A binder at this site on peptide deformylase from Alkalilimnicola ehrlichii faced a mixed chemical problem: acidic side chains, nonpolar side chains and exposed backbone lay close together. Burying nonpolar surface is generally favorable, but a polar group stripped of water needs a new partner. All structures and binding outcomes described here were computed by a predictive model, and none was measured.

Target sequence: MAILDILVYPDPRLREVAAPVAQVDDDIRRLADDMLETMYDAQGIGLAATQVGVNQRVVVMDLAEEGARQPLVLINPEILDREGAATGQEGCLSIPGFYEDVERAERIRFRALDREGRPWEQEAEGLMAVCVQHEIDHLDGKLFVDYLSELKRKRIRRKLEKLVRQGRVNVGGQTGRA

Starting minibinder, 73 residues: MDYKRIAKEEYYIFRRLLRRLKNSPDPEIRRLARKAYFFMKRVYFAFKNLGQVFLTKKTIEKFERDVEILEKQ

Folding the sequences together gives this model.
């Protein structure tokens, strides 16, 4: 398993729309495994393939309540229903060091393929609902800063560009200092 | 609850409490202590290392209820 480079906002590759996975094969499983290791190394709980420069509809996450890992792979994920609204603080590995309030649907129903290509469907609320919505947005070229005011988004962009220039956050890398 | 303050100031206080309670004779208290510890650890390291955390209202309320139970022990 390899650690992949995580793209940092405003890298234009973060705006690309991921293509559906036609067939869940060993290359897709390898990608998912590399993404999981990348996510864990970066102290994340979710990661989309777009964030590592791969334009396929693959999401990984781990929302374990205890220390044991419970990795989850979502291939071709799709939200079927949305209900309610809830606001919470969100962070993103592609926007390191910024945590902002974002409004999401409170409850969702979604479907995906597992790492063996088998379809499954789940209702979610709370942390799962937020994480799934956040990661699917990445596959559509959307970032959580898109929900913020233009002023706040520009401020974040300027601060990140400065940190990258100063070598405190690596473009396409995992390591940064805030 | 202010999770930035937890990440900065309160992590070690909670860690000490929760490490004690992992050895509680009550299996439900042990379970709650482990969950609260790993949530708090996740928040702490995410803020420290520029990682990722989602802090929904329901997630915060669940953690606060669990801590309230644990503090009575």

Each candidate was compared with the baseline, the best design up to that point. Replaced residues always belong to the binder.

## Candidate 1: positions 54 and 55

The replacements were Phe54 to Ile and Leu55 to Phe, both in the binder's strand. Phe54 had nestled among target Ile45, Glu90, Leu127, Val130, Cys131 and His134, while Leu55 paired backbones with target Gln89. Predicted binding got worse, and the start remained the baseline. No reliable complex emerged, perhaps because isoleucine could not fill the ring's pocket, though either replacement could have been responsible.

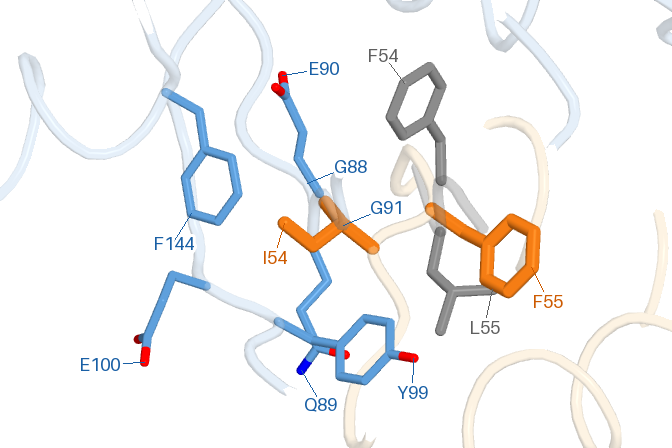
Phe54 to Ile and Leu55 to Phe are overlaid on the earlier pose, with old side chains gray, new ones orange, and target residues, including Gln89 and Glu90, blue. Dashes in these pictures mark polar contacts in a single prediction; the text counts only contacts that most of the models share.

## Candidate 2: positions 47 and 50

Phe47 to Tyr, in the second helix, came with Leu50 to Gly in the following loop. The old residues had touched target Tyr99 and Pro96, respectively. With this pair, the binder's modelled hold tightened, giving a new baseline. Tyr47 kept the ring contact and hydrogen-bonded to target Gln89, while Gly50 paired backbones with target Gly97. Either new bond could have helped.

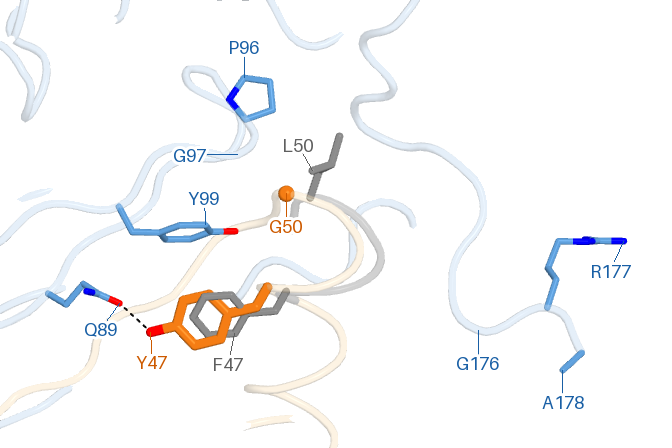
Phe47 to Tyr and Leu50 to Gly appear with target Gln89, Pro96, Gly97 and Tyr99.

## Candidate 3: positions 47 and 59

Tyr47 to Leu accompanied Thr59 to Trp. Tyr47 had engaged target Gln89 and Tyr99, and Thr59, in the third helix, had grazed target Leu127. This variant was expected to bind less tightly than the baseline and was dropped. Its placement was uncertain; losing the phenol and adding a bulky indole were both plausible causes.

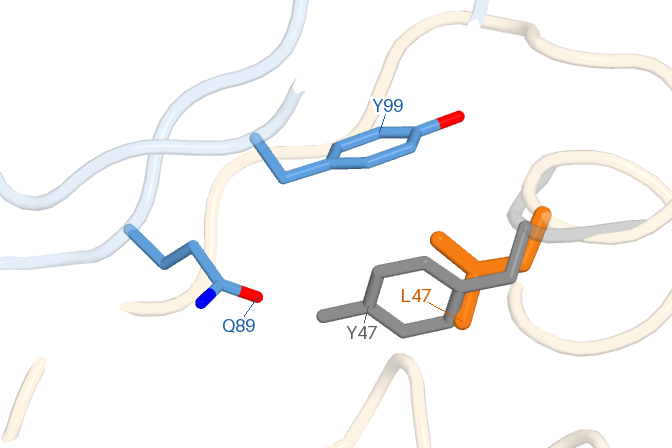
Tyr47 to Leu is shown with target Gln89 and Tyr99.

## Candidate 4: positions 12 and 54

Tyr12 to Leu altered a first-helix residue with no lasting target contact, and Phe54 to Val altered the pocket residue. The computed effect on binding was a reduction, so neither was kept. The binder found no dependable placement. As with isoleucine, a smaller side chain at position 54 may have underfilled the pocket, although that replacement was not isolated.

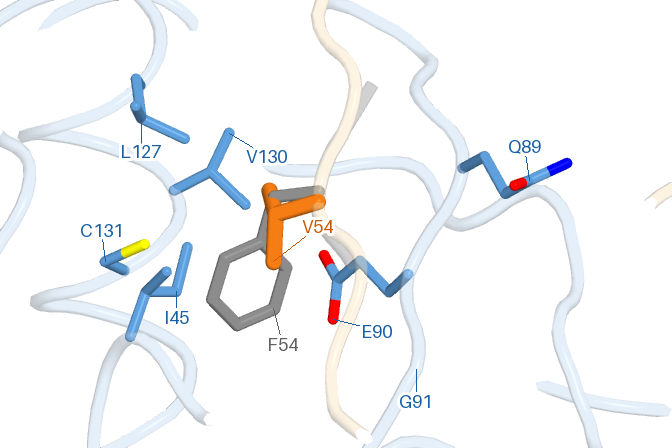
Phe54 to Val appears with target Ile45, Leu127, Val130 and Cys131.

## Candidate 5: position 50

Gly50 to Thr added a side chain where the loop had bonded to target Gly97. Predicted affinity fell sharply, and glycine stayed. No convincing complex was obtained. The loop may have needed backbone angles that glycine adopts easily and branched threonine resists.

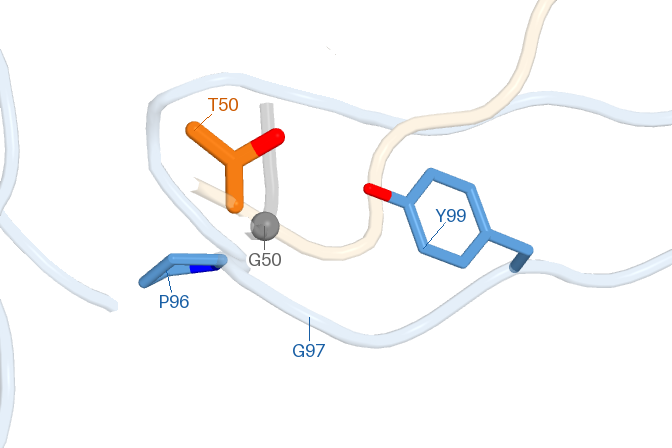
Gly50 to Thr is overlaid on the earlier pose with target Pro96, Gly97 and Tyr99.

## Candidate 6: positions 55 and 62

Leu55 to Thr was combined with Lys62 to Leu. Leu55 had paired with target Gln89, and Lys62, in the third helix, had formed a salt bridge with target Glu65. The pair was predicted to leave the binder far less able to bind and was discarded. With the arrangement unresolved, losses of nonpolar bulk or charge pairing were only possible explanations.

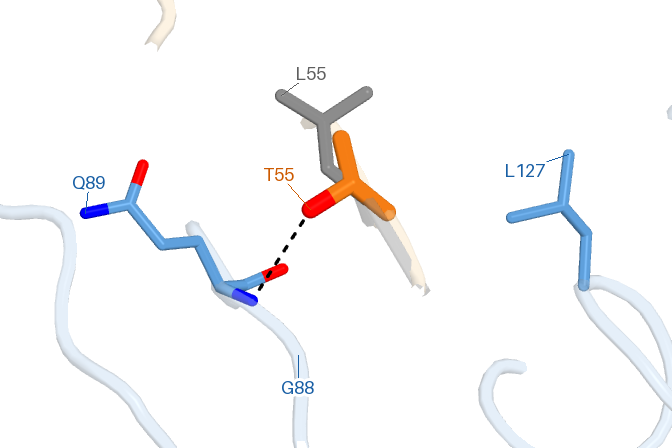
Leu55 to Thr is drawn with target Gly88, Gln89 and Leu127.

## Candidate 7: position 46

Ala46 to Gly removed a methyl group from a second-helix residue whose backbone bonded to target Tyr99. Modelled binding got much better, and this became the baseline. That bond persisted, while binder Arg42 gained a hydrogen bond to target Asp62's backbone, and binder Gln52 and Thr56 met target Ile45 and Gly88, respectively. Other contacts disappeared, including binder Lys58's salt bridge with target Glu125. Glycine usually destabilizes helices, but here it may have let the binder settle more favorably.

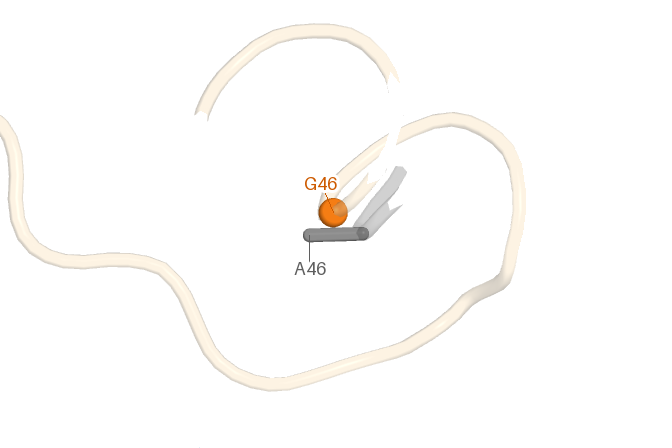
Ala46 to Gly is shown with no target residue close enough to draw.

## Candidate 8: positions 47 and 59

Tyr47 to Phe came with Thr59 to Met. Tyr47 had hydrogen-bonded to target Gln89, whereas Thr59 had no consistent partner. The predicted hold loosened greatly, and the baseline stood. Phe47 still touched target Gln89 and Tyr99, and Met59 reached target Leu127, but the hydrogen bond vanished, as did the contacts gained in candidate 7. The missing hydroxyl was a plausible, unproven cause.

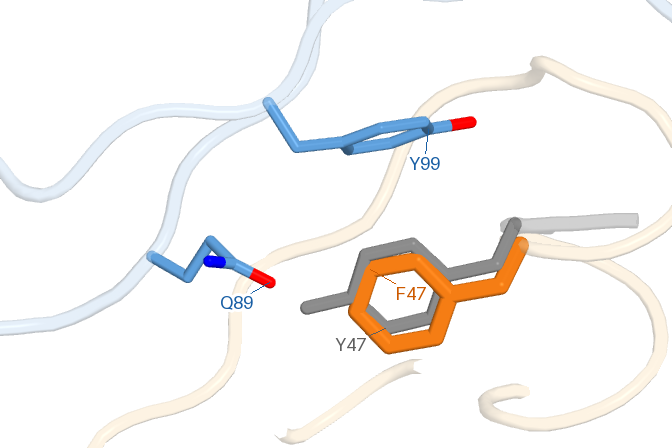
Tyr47 to Phe appears beside target Gln89 and Tyr99.

## Candidate 9: position 42

Arg42 to Met changed a second-helix residue that had rested on target Ile45 and bonded to the backbone of target Asp62 and Leu63. The variant was expected to bind far less tightly, so arginine remained. It could not be placed reliably, probably because methionine cannot donate arginine's hydrogen bonds to backbone carbonyls.

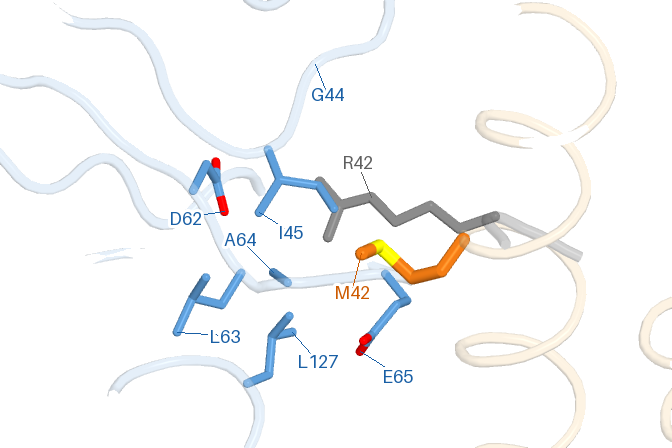
Arg42 to Met is overlaid on the earlier pose with target Ile45, Asp62 and Leu63.

## Candidate 10: positions 46 and 58

Gly46 to Ala was paired with Lys58 to Glu. Binder Gly46 had bonded to target Tyr99, and Lys58 had formed a salt bridge with target Glu106. The computed effect was a large reduction in binding, and both were rejected. Ala46 kept its bond, but Glu58 only brushed target Gly126 and Leu127. Charge repulsion and the restored methyl probably both contributed.

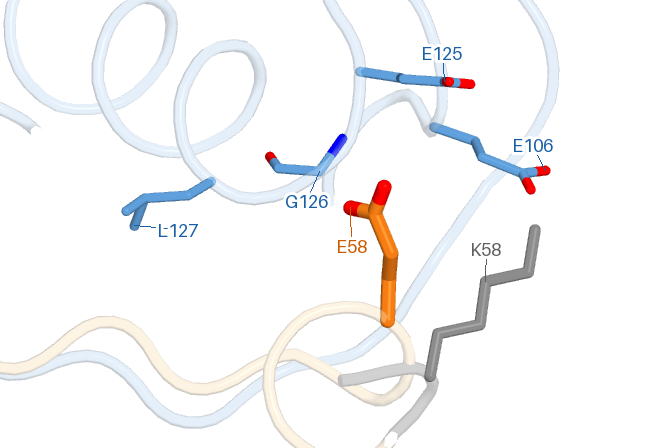
Lys58 to Glu is shown with target Glu106, Glu125, Gly126 and Leu127.

## Candidate 11: positions 55 and 59

Leu55 to Ile accompanied Thr59 to Met. Leu55 had paired backbones with target Gln89, and Thr59 lacked a regular contact. Predicted affinity rose, and both entered the baseline. Ile55 preserved the pairing, while Met59 lay against target Gly126 and Leu127. Isoleucine's preference for strands or methionine's reach could have helped. Met59's presence here also made Phe47 the likelier liability in candidate 8.

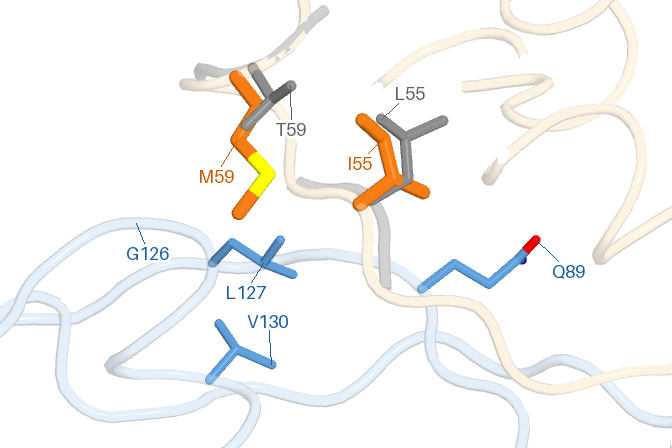
Leu55 to Ile and Thr59 to Met appear with target Gln89, Gly126 and Leu127.

## Candidate 12: position 52

Gln52 to Met replaced a loop residue that had touched target Ile45 and Leu93 and hydrogen-bonded to target Glu135 and the backbone of target Ile45 and Gly46. The binder was predicted to be far less able to bind, so glutamine stayed. No trustworthy complex formed. Methionine is similar in size but lacks the amide, and likely left those polar groups unsatisfied.

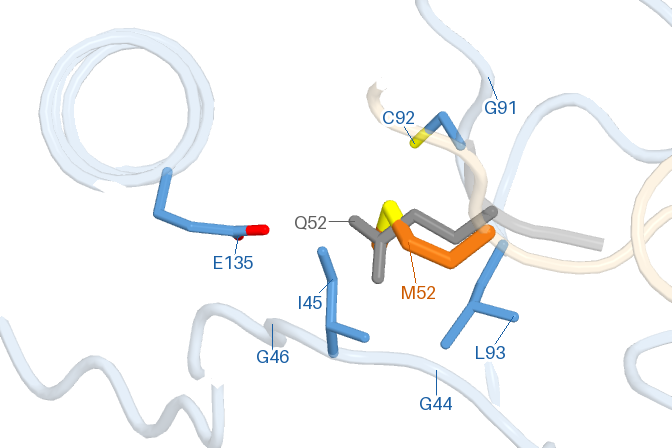
Gln52 to Met is drawn with target Ile45, Gly46, Leu93 and Glu135.

## Candidate 13: position 38

Phe38 to Val shortened a second-helix side chain that had covered target Glu66 and Gly67. Computed binding got worse, and phenylalanine was retained. Val38 touched target Glu65 and Glu66, while binder Arg34 lost its salt bridge to the latter. The broad ring may have helped seat the helix against this acidic loop.

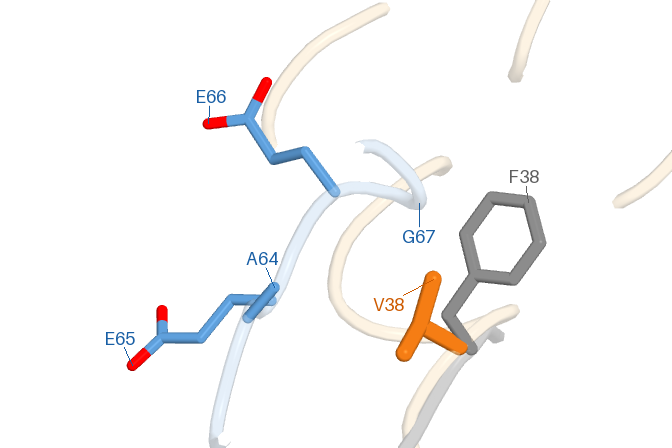
Phe38 to Val appears with target Glu65, Glu66 and Gly67.

## Candidate 14: positions 45 and 53

Phe45 to Tyr came with Val53 to Ile. Phe45 had no stable target partner; Val53 had paired backbones with target Gly91 and touched target Tyr99. The modelled hold loosened markedly, and neither was carried forward. Ile53 kept both contacts and Tyr45 gained none. Elsewhere, binder Tyr3 and Phe39 lost packing, but the contacts did not clearly explain so large a decline.

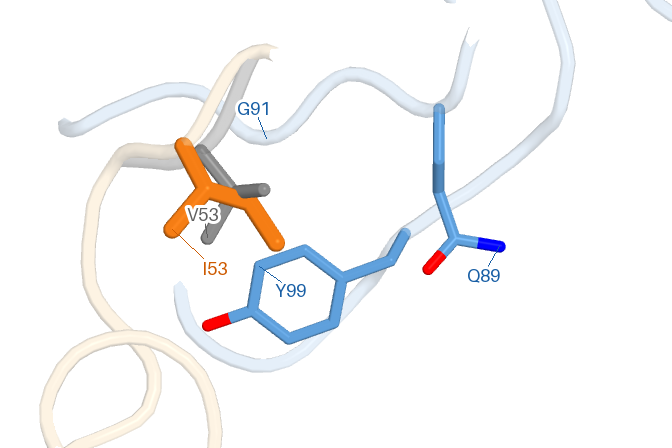
Val53 to Ile is shown with target Gln89, Gly91 and Tyr99.

## Candidate 15: positions 42 and 52

Arg42 to Phe and Gln52 to Tyr put rings in place of two side chains that had touched target Ile45 and hydrogen-bonded to the target's backbone. This variant was expected to bind much less tightly and was set aside. Its position was unresolved. As with methionine at either site, the new residues probably could not reproduce the polar bonds.

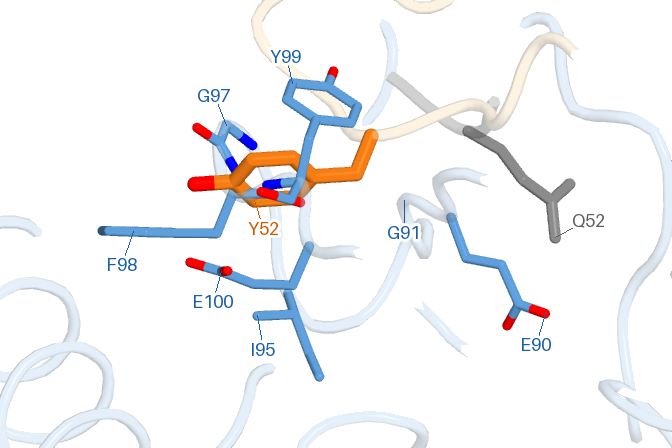
Gln52 to Tyr is overlaid on the earlier pose with target Glu90, Gly91 and Tyr99.

## Candidate 16: positions 50 and 57

Gly50 to Val accompanied Lys57 to Ser. Through their backbones, Gly50 had bonded to target Gly97 and Tyr99, and Lys57 to target Thr87. The predicted effect was a steep reduction in binding, leaving the baseline unchanged. Val50 instead met target Pro96, Asn170 and Gly172, while Ser57 merely skimmed target Thr87. Losing the original backbone bonds at either position could have mattered.

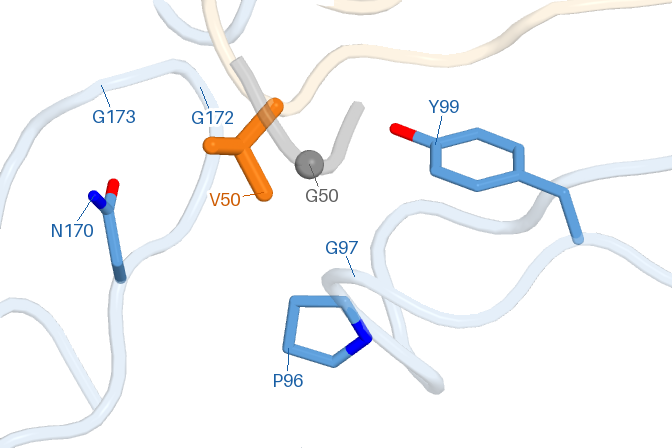
Gly50 to Val appears with target Pro96, Gly97, Asn170 and Gly172.

## Candidate 17: positions 50 and 51

Gly50 to Tyr and Gly51 to Ser changed adjacent loop residues whose backbones had bonded to target Tyr99. Computed affinity fell heavily, and both glycines stayed. No credible placement emerged, consistent with a turn that tolerated side chains poorly, although the two effects were not separated.

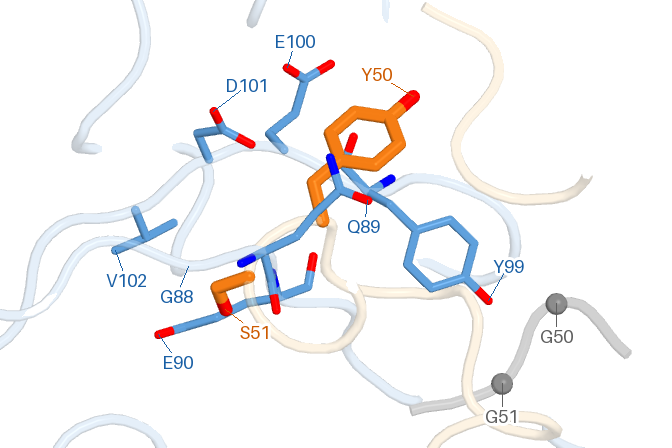
Gly50 to Tyr and Gly51 to Ser are overlaid on the earlier pose with target Gln89, Tyr99 and Asp101.

## Candidate 18: position 15

Arg15 to Ile altered a first-helix residue without a persistent target contact. It was predicted to leave the binder much less able to bind and was not kept. Ile15 also lacked a partner, while elsewhere binder Tyr3 left target Gly88 and Gln89, and binder Lys35 lost its salt bridge with target Glu65. No direct contact explained the result; an effect on the binder's fold was possible.

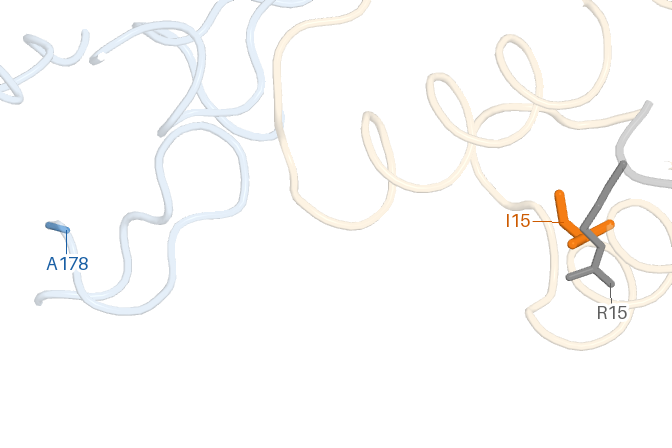
Arg15 to Ile is drawn with target Ala178.

## What the predictions favored

Candidate 11 was the best design overall, with predicted binding far better than the start's. It carried Ala46 to Gly, Phe47 to Tyr, Leu50 to Gly, Leu55 to Ile and Thr59 to Met.

Final sequence: MDYKRIAKEEYYIFRRLLRRLKNSPDPEIRRLARKAYFFMKRVYFGYKNGGQVFITKKMIEKFERDVEILEKQ

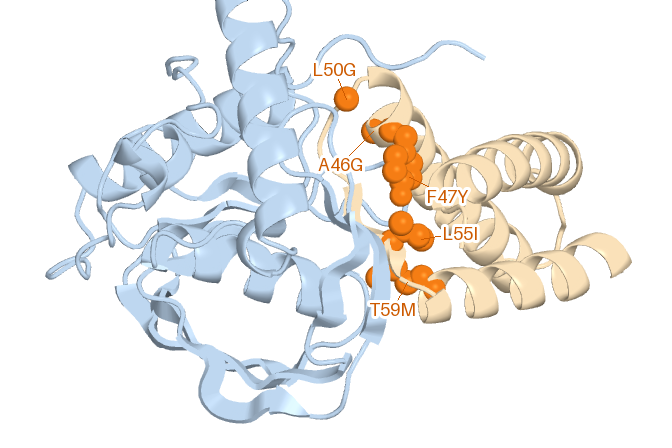
The final complex shows the target in pale blue and the binder in pale orange, with side chains that differ from the start as orange spheres.

The predictions favored a binder strand that paired with the target's backbone through Val53 and Ile55 and placed a large aromatic side chain, Phe54, in the mostly nonpolar pocket. Around it, they favored hydrogen-bonding side chains at binder Arg42, Tyr47 and Gln52, and glycine at positions 46 and 50, and perhaps 51. At the margins, the preferred binder offered positive Arg34, Lys35 and Lys58 to target glutamates, with Phe38 and Met59 supplying packing.

The predictions disfavored nonpolar residues at binder positions 42 and 52, added bulk in the glycine loop, valine at 38 and isoleucine at 15, even though that last position made no lasting target contact. On the less certain evidence of paired replacements, they also disfavored shrinking Phe54, removing Tyr47's hydroxyl and placing a negative charge at position 58.